# Substitutions in an antibody Fv against HPr

The target is the phosphocarrier protein HPr from Actinomycetota.

Target sequence: MPERRVTIGSTVGLHARPASIFVKAAAASPVPVTIGRPGGGQVDARSILAVLALGARYGEEVVLRAEGDGADSVLEELASLLAQDLDADR

Starting Fv, numbered sequentially along each chain: VH: QVQLVQSGAEVKKPGASVKVSCKAFGYTFTSYFIHWVRQAPGQGLEWVGWIIPTIGTTKYAQKFQGRVTMTRDTSISTAYMELSRLRSDDTAVYYCARLQYKNNHLVFDVWGQGTMVTVSS VL: DIQMTQSPSSVSASVGDRVTIACRASQDISNNLNWYQQRPGKAPQLLIYAASTLQSGVPSRFSGSGSGTDFTLTINSLQPEDFATYYCQQSKFLPYTFGGGTKLEIK

The two are predicted to dock like this:
Amino acid sequence: MPERRVTIGSTVGLHARPASIFVKAAAASPVPVTIGRPGGGQVDARSILAVLALGARYGEEVVLRAEGDGADSVLEELASLLAQDLDADR
Amino acid sequence: QVQLVQSGAEVKKPGASVKVSCKAFGYTFTSYFIHWVRQAPGQGLEWVGWIIPTIGTTKYAQKFQGRVTMTRDTSISTAYMELSRLRSDDTAVYYCARLQYKNNHLVFDVWGQGTMVTVSS
Amino acid sequence: DIQMTQSPSSVSASVGDRVTIACRASQDISNNLNWYQQRPGKAPQLLIYAASTLQSGVPSRFSGSGSGTDFTLTINSLQPEDFATYYCQQSKFLPYTFGGGTKLEIK
Repeated sequence: MPERRVTIGSTVGLHARPASIFVKAAAASPVPVTIGRPGGGQVDARSILAVLALGARYGEEVVLRAEGDGADSVLEELASLLAQDLDADR
Repeated sequence: QVQLVQSGAEVKKPGASVKVSCKAFGYTFTSYFIHWVRQAPGQGLEWVGWIIPTIGTTKYAQKFQGRVTMTRDTSISTAYMELSRLRSDDTAVYYCARLQYKNNHLVFDVWGQGTMVTVSS
Repeated sequence: DIQMTQSPSSVSASVGDRVTIACRASQDISNNLNWYQQRPGKAPQLLIYAASTLQSGVPSRFSGSGSGTDFTLTINSLQPEDFATYYCQQSKFLPYTFGGGTKLEIK
């Protein structure tokens, strides 16, 4: 199963607007995507509640997984999305 | 081969608008953010904003908020930047660039050739 | 916004020389520092990322160092094609910001 490790780049963590943007992008994906902590369980990346409950903070590593046609392209998009500071209106 | 190809040079009067296009070749357009960066003649580089091609979400530098609009058409792998109410200090080369996440870092690994926008009074 | 300060603004040097370019961030960016080379009339090209990692195809005479706020690009044994403008860029916080550039000119 294809996977990508990525360090959360949003200073507020995977919460609020960064979480919303991530879930929206995952929902637009042609394949299902899961996200989790290294060594932990994977949750549905299309579920805002599951993603918020994961509670990944700035600087923490997460694991994205996807399977099927286009999985590598989706993982590339979502990894770069998570690595950026998406709520840096400041 | 991976490349970004931009529309041609534009000459505009103050108060007008300009729309620059950026067409992607050789890669999956929706897999990467497109950023816009400009360079005034003899000056350094200035970040303008980004767009997420899959969902159309944008972020603009505060300086351009209210004057810039970034869009895309995924069916033709093309990003657009429109800048309105042009001033003479908007004269610059405007670049599109692809953001890549590699080895836990963010880089602009592919740049368009640039589009010169000249605003003359 | 993170201000990126480059020095010097220009350098005159000869082929074969060693040149060092400094870049300072106004706050800690860890190793989220990229270097770009811009030849006259051309778009910038990625040279170094993560402060010290060479982009594929970049000659080994280029090296980068530093972390936190202070960074250095070093070019050993300058070649004719190295006469260009060099920019540092922080990639940790939006807006991504660039140094003012260092123009490397032939002596």

All structures and binding outcomes here are computed predictions, with no affinity measurements behind them.

## Step 1: VH Y32H and I52F

VH Y32, in CDR-H1, hydrogen-bonds to and rests against HPr E76, while VH I52, in CDR-H2, grazes HPr I21, E77 and L81. Substituting histidine and phenylalanine is predicted to weaken binding greatly, so the starting Fv remains the parent sequence.

The histidine keeps both interactions, and the phenylalanine presses against HPr A25, E77 and L81. Nearby contacts rearrange, with VH F33 losing HPr L86 and VH I55 losing HPr A25. The larger ring may crowd its neighbours, though this step cannot separate the substitutions.

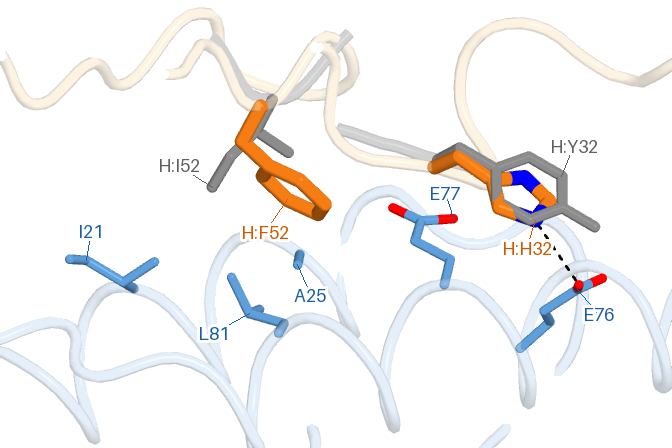
VH Y32H and I52F near HPr A25, E76, E77 and L81, with old side chains gray, new ones orange and target residues blue. Here and below, any dashes link polar atoms that lie close in one sampled model; the text goes by what most predictions agree on, which may be fewer bonds.

## Step 2: VH T54K and I55Y

In CDR-H2, VH T54 hydrogen-bonds to HPr E77, and VH I55 lies against the helical residues K24 and A25 of HPr. The lysine and tyrosine variant comes out far behind in the prediction.

No reliable pose emerges. Lysine could in principle pair with the glutamate, but both new side chains may be too large for this close approach.

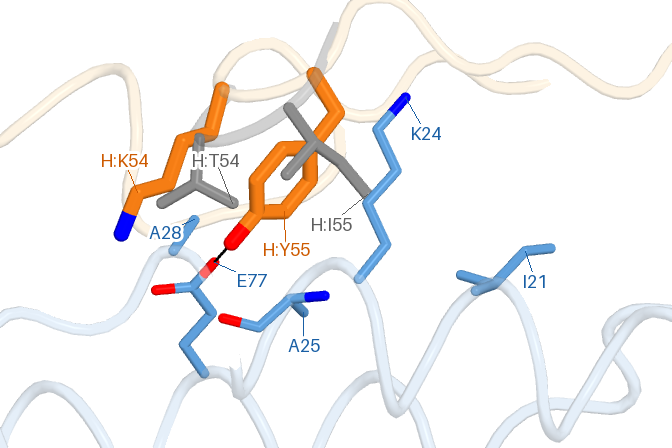
VH T54K and I55Y beside HPr K24, A25 and E77.

## Step 3: VH I55V

Valine trims one carbon from the isoleucine covering HPr K24 and A25. Predicted binding weakens sharply.

The complex cannot be modelled with confidence. The full reach of isoleucine is probably needed to meet the helix.

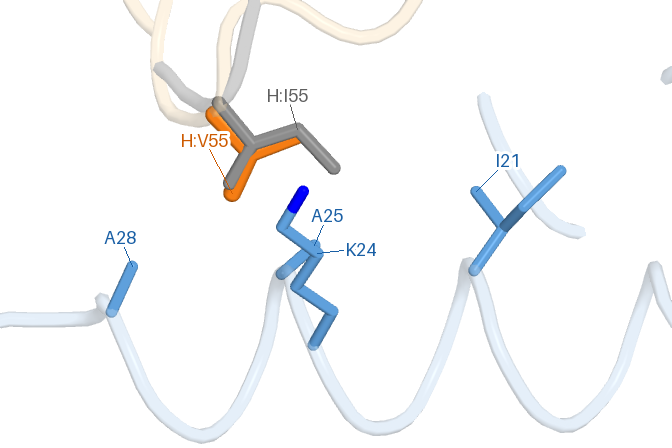
VH I55V with HPr I21, K24, A25 and A28.

## Step 4: VH S31A

VH S31, in CDR-H1, touches HPr S73, hydrogen-bonds to its backbone, and shares a backbone-to-backbone hydrogen bond with HPr E77. Alanine is predicted to strengthen binding and joins the parent sequence.

The bond to HPr S73 disappears, but the other contacts survive, and VH T28 now also leans on that serine. Perhaps the VH S31 hydroxyl does not repay the cost of shedding its water.

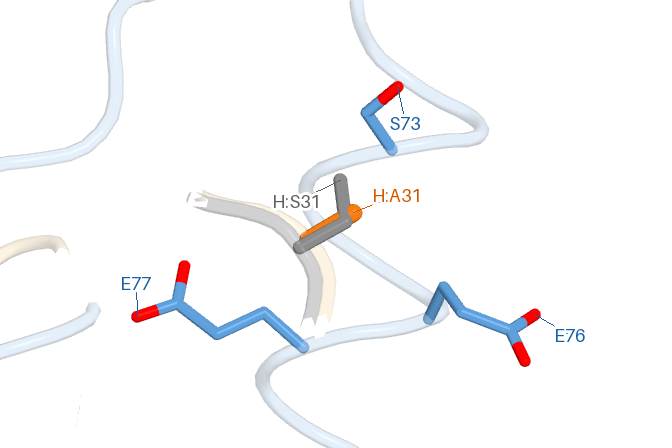
VH S31A next to HPr S73, E76 and E77.

## Step 5: VH A31S and L99A

This step restores serine beside HPr S73 and shortens VH L99, a CDR-H3 residue lying against HPr Q84. The prediction puts the pair far behind.

The pose becomes uncertain. Since serine is compatible with the starting complex, the lost leucine packing is the likelier main cause.

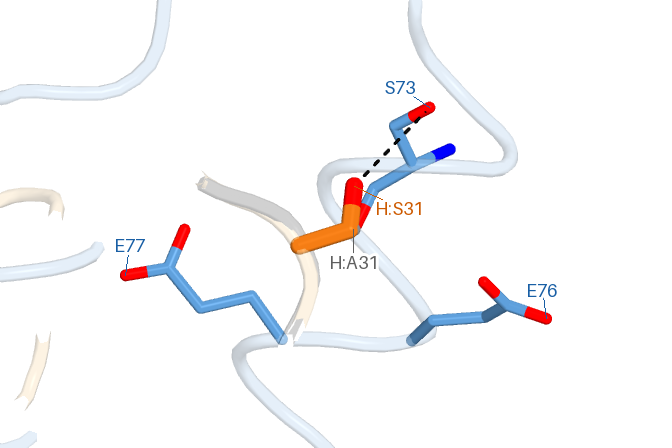
VH A31S alongside HPr S73, E76 and E77.

## Step 6: VL P95Y

VL P95, in CDR-L3, has no persistent contact with HPr. Tyrosine comes out behind in the prediction.

Its ring reaches HPr D89 and R90, and VL L94 settles against HPr A88. Contacts with this possibly mobile tail may be worth less than the loop restraint that proline provides.

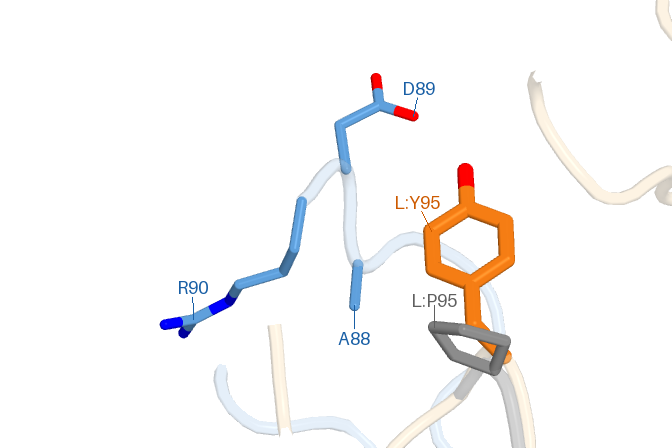
VL P95Y near HPr A88, D89 and R90.

## Step 7: VH Y101T and VL L94W

VH Y101, in CDR-H3, sits against HPr V6, A79, S80 and A83 and hydrogen-bonds to the HPr T7 backbone. VL L94, in CDR-L3, only brushes HPr D85 and A88. Together, threonine and tryptophan are predicted to weaken binding severely.

There is no dependable pose to inspect. Threonine probably cannot span strand and helix as the ring does, although the bulky tryptophan may contribute.

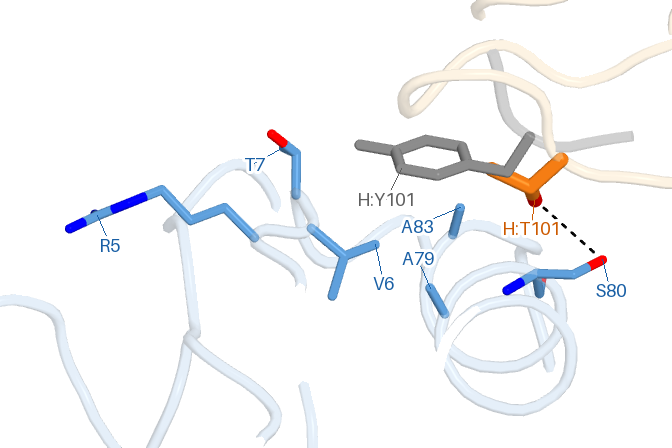
VH Y101T with HPr V6, T7, A79, S80 and A83.

## Step 8: VL L94V

The same leucine, at the rim near HPr D85 and A88, now becomes valine. Predicted binding is essentially unchanged, and the parent sequence keeps leucine.

Valine skims HPr Q84, D85 and A88, while VL Y96 adds packing against HPr Q84. Neither aliphatic residue seems to contribute much.

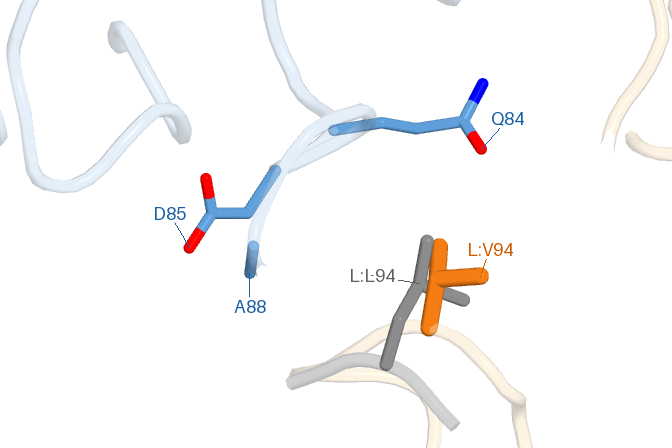
VL L94V beside HPr Q84, D85 and A88.

## Step 9: VL Y96F

VL Y96, in CDR-L3, hydrogen-bonds to HPr Q84, and phenylalanine removes only its hydroxyl. The variant falls far behind in the prediction.

The ring now hardly meets the glutamine, and a salt bridge between VH K59 and HPr D89 also goes. VH H35 bonds to the same glutamine in the starting complex, suggesting an enclosed amide that needs its polar partners.

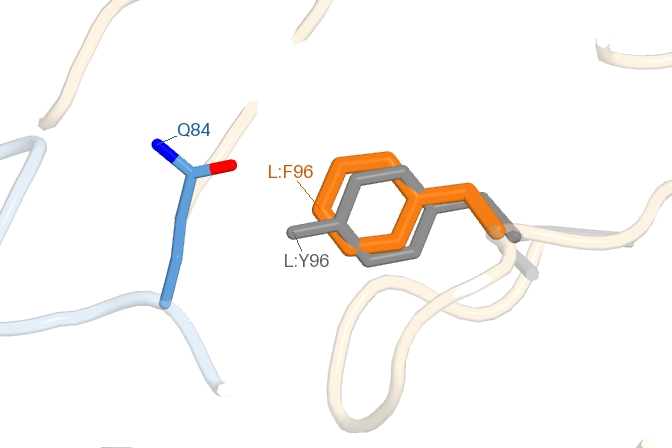
VL Y96F facing HPr Q84.

## Step 10: VH F33K and I55W

VH F33, in CDR-H1, covers HPr S80, L81 and Q84, while VH I55 meets HPr K24 and A25. With lysine and tryptophan, predicted binding is much weaker.

The Fv finds no well-defined placement. Burying a charge against HPr L81 and forcing an indole against the helix are both plausible penalties.

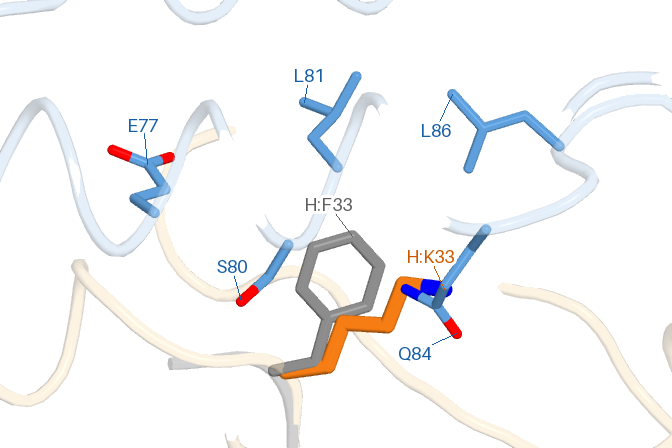
VH F33K overlaid on the parent pose, with HPr S80, L81 and Q84.

## Step 11: VH T57E and Y101F

VH T57, in CDR-H2, scarcely reaches HPr R17, I21 and K24. VH Y101 bridges HPr V6 and the helix around HPr A79, bonding to the HPr T7 backbone. Glutamate and phenylalanine come out ahead in the prediction, and both enter the parent sequence.

VH E57 forms a salt bridge with HPr R17 and lies along HPr I21. VH F101 loses the bond to HPr T7, keeps the ring packing and gains a backbone hydrogen bond to HPr E76. Meanwhile VH N104 closes against HPr V6 and T7 and bonds to the latter's backbone. The new charge pair and this handover could both help; neither substitution is tested alone.

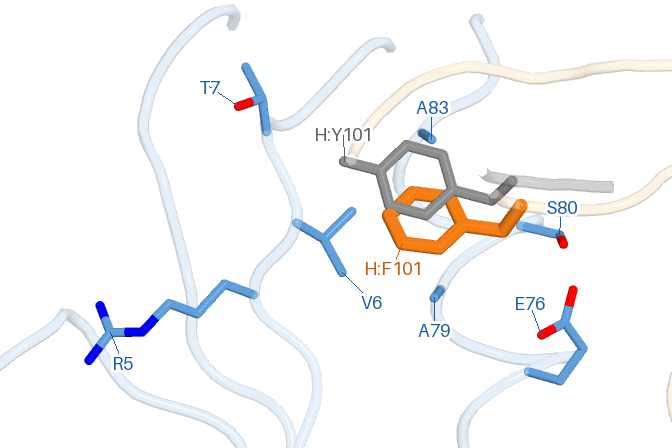
VH Y101F among HPr V6, T7, E76, A79 and A83.

## Step 12: VH Y32H

In the current parent sequence, VH Y32 rests on HPr E76 without a hydrogen bond. Histidine is predicted to strengthen binding and is carried forward.

It touches the same glutamate, and VH F101 loses contact with HPr S80, so the contacts do not explain the gain. The result points toward VH I52F as the problem in step 1, though the background has since changed.

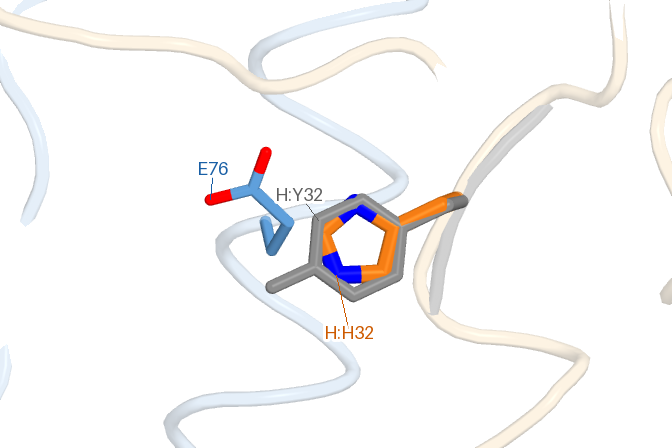
VH Y32H next to HPr E76.

## Step 13: VH T30I and F33R

Within CDR-H1, VH T30 lightly touches HPr E77, and VH F33 covers HPr S80, L81 and Q84. Isoleucine and arginine bring a large predicted loss of binding.

Isoleucine stays peripheral, while arginine trades ring packing for hydrogen bonds to HPr S80 and Q84. VH A31 loses its backbone bond to HPr E77, VH I55 leaves HPr A25, and VH L99 leaves HPr Q84. VH K59 also approaches the similarly charged HPr R17. Arginine is the likelier source of this disruption.

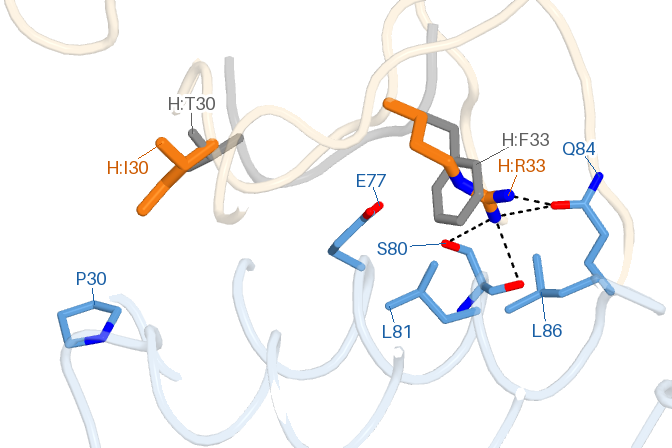
VH T30I and F33R near HPr E77, S80, L81 and Q84.

## Step 14: VH L99G and L106R

Both CDR-H3 leucines contact HPr Q84, and VH L106 also meets HPr S80 and A83. The glycine and arginine variant comes out far behind in the prediction.

Its binding geometry is unresolved. The pair presumably dismantles the nonpolar wall around the glutamine, and glycine may loosen the loop.

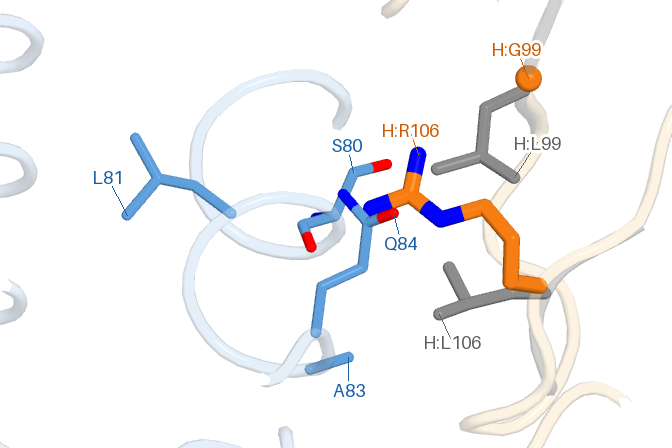
VH L99G and L106R overlaid on the parent pose, with HPr S80, A83 and Q84.

## Step 15: VH I52N and T54A

VH I52 sits loosely near HPr I21, E77 and L81, while VH T54 hydrogen-bonds to HPr E77. Asparagine and alanine are predicted to weaken binding greatly.

No trustworthy pose results. Alanine cannot make the side-chain hydrogen bond, and asparagine may be too polar for its surroundings.

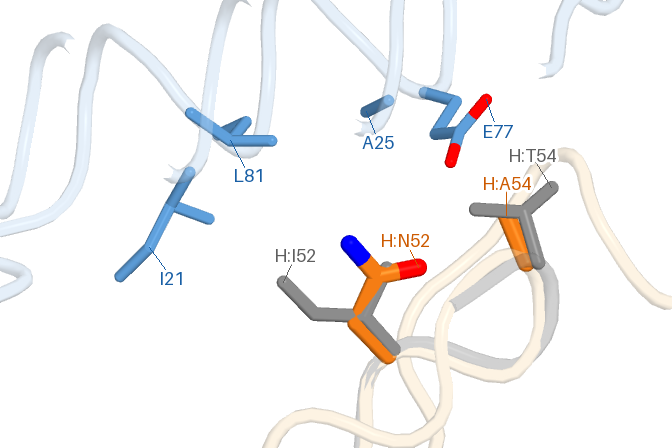
VH I52N and T54A overlaid on the parent pose, with HPr I21, E77 and L81.

## Step 16: VH F33K and L106Y

VH F33 and L106 both press on the stretch from HPr S80 to Q84. Lysine and tyrosine leave the variant far behind in the prediction.

The placement is again uncertain. Every variant with a positive charge at VH 33 fares badly, suggesting that the site prefers a nonpolar ring, but each carries a second substitution.

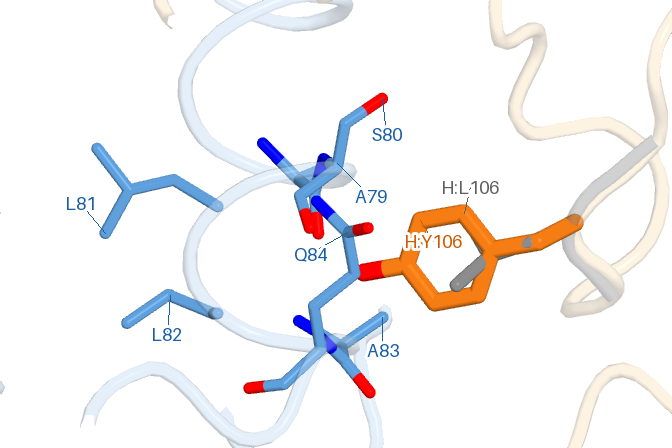
VH L106Y overlaid on the parent pose, with HPr S80, A83 and Q84.

## Step 17: VH L99A and N104R

VH L99 supports HPr Q84, while VH N104, also in CDR-H3, touches HPr V6 and bonds to both backbone and side chain of HPr T7. Predicted binding drops steeply with alanine and arginine.

New contacts cannot be assigned reliably. The loss echoes the other truncations of VH L99, and arginine is probably too long to reproduce the asparagine's bonds.

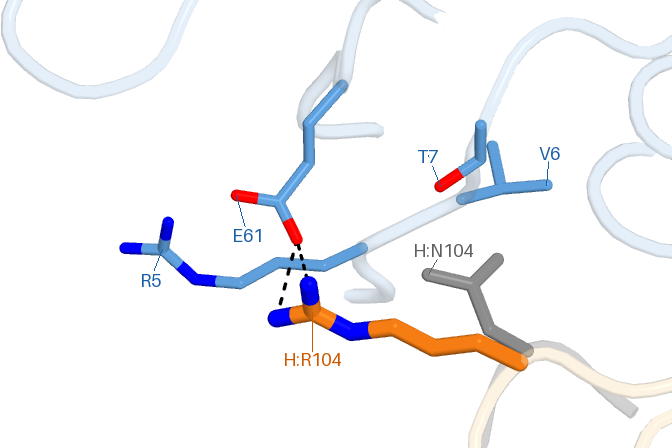
VH N104R beside HPr R5, V6, T7 and E61.

## The final design: VH S31A, Y32H, T57E and Y101F

The best design is the parent sequence established in step 12, which comes out far ahead of the start in the prediction and has a confidently modelled interface.

Final sequence: VH: QVQLVQSGAEVKKPGASVKVSCKAFGYTFTAHFIHWVRQAPGQGLEWVGWIIPTIGETKYAQKFQGRVTMTRDTSISTAYMELSRLRSDDTAVYYCARLQFKNNHLVFDVWGQGTMVTVSS VL: DIQMTQSPSSVSASVGDRVTIACRASQDISNNLNWYQQRPGKAPQLLIYAASTLQSGVPSRFSGSGSGTDFTLTINSLQPEDFATYYCQQSKFLPYTFGGGTKLEIK

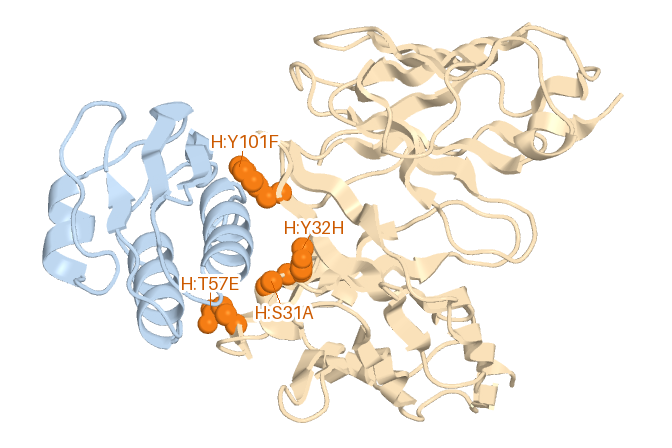
The final complex, with HPr pale blue, the Fv pale orange and side chains that differ from the start as orange spheres.

## What HPr wants from a binder

The predictions favor surrounding HPr Q84 with hydrogen-bond partners, VH H35 and VL Y96, and with nonpolar packing from VH F33, L99 and L106. Nearby, they favor an aromatic ring at VH 101 against HPr V6, A79 and A83, with VH N104 bonding to the strand at HPr T7.

In CDR-H2, the preferred arrangement has VH T54 bonding to HPr E77, VH I55 against HPr K24 and A25, and VH E57 opposite HPr R17. In CDR-H1, alanine is favored at VH 31 and histidine at VH 32.

The clearest things to avoid, on these predictions, are removing the VL Y96 hydroxyl, shortening VH I55 and, less severely, replacing VL P95 with tyrosine. Paired substitutions also argue, less directly, against positive charge at VH 33, small residues at VH 99 or 101, and extra bulk at VH 52, 55 or 106.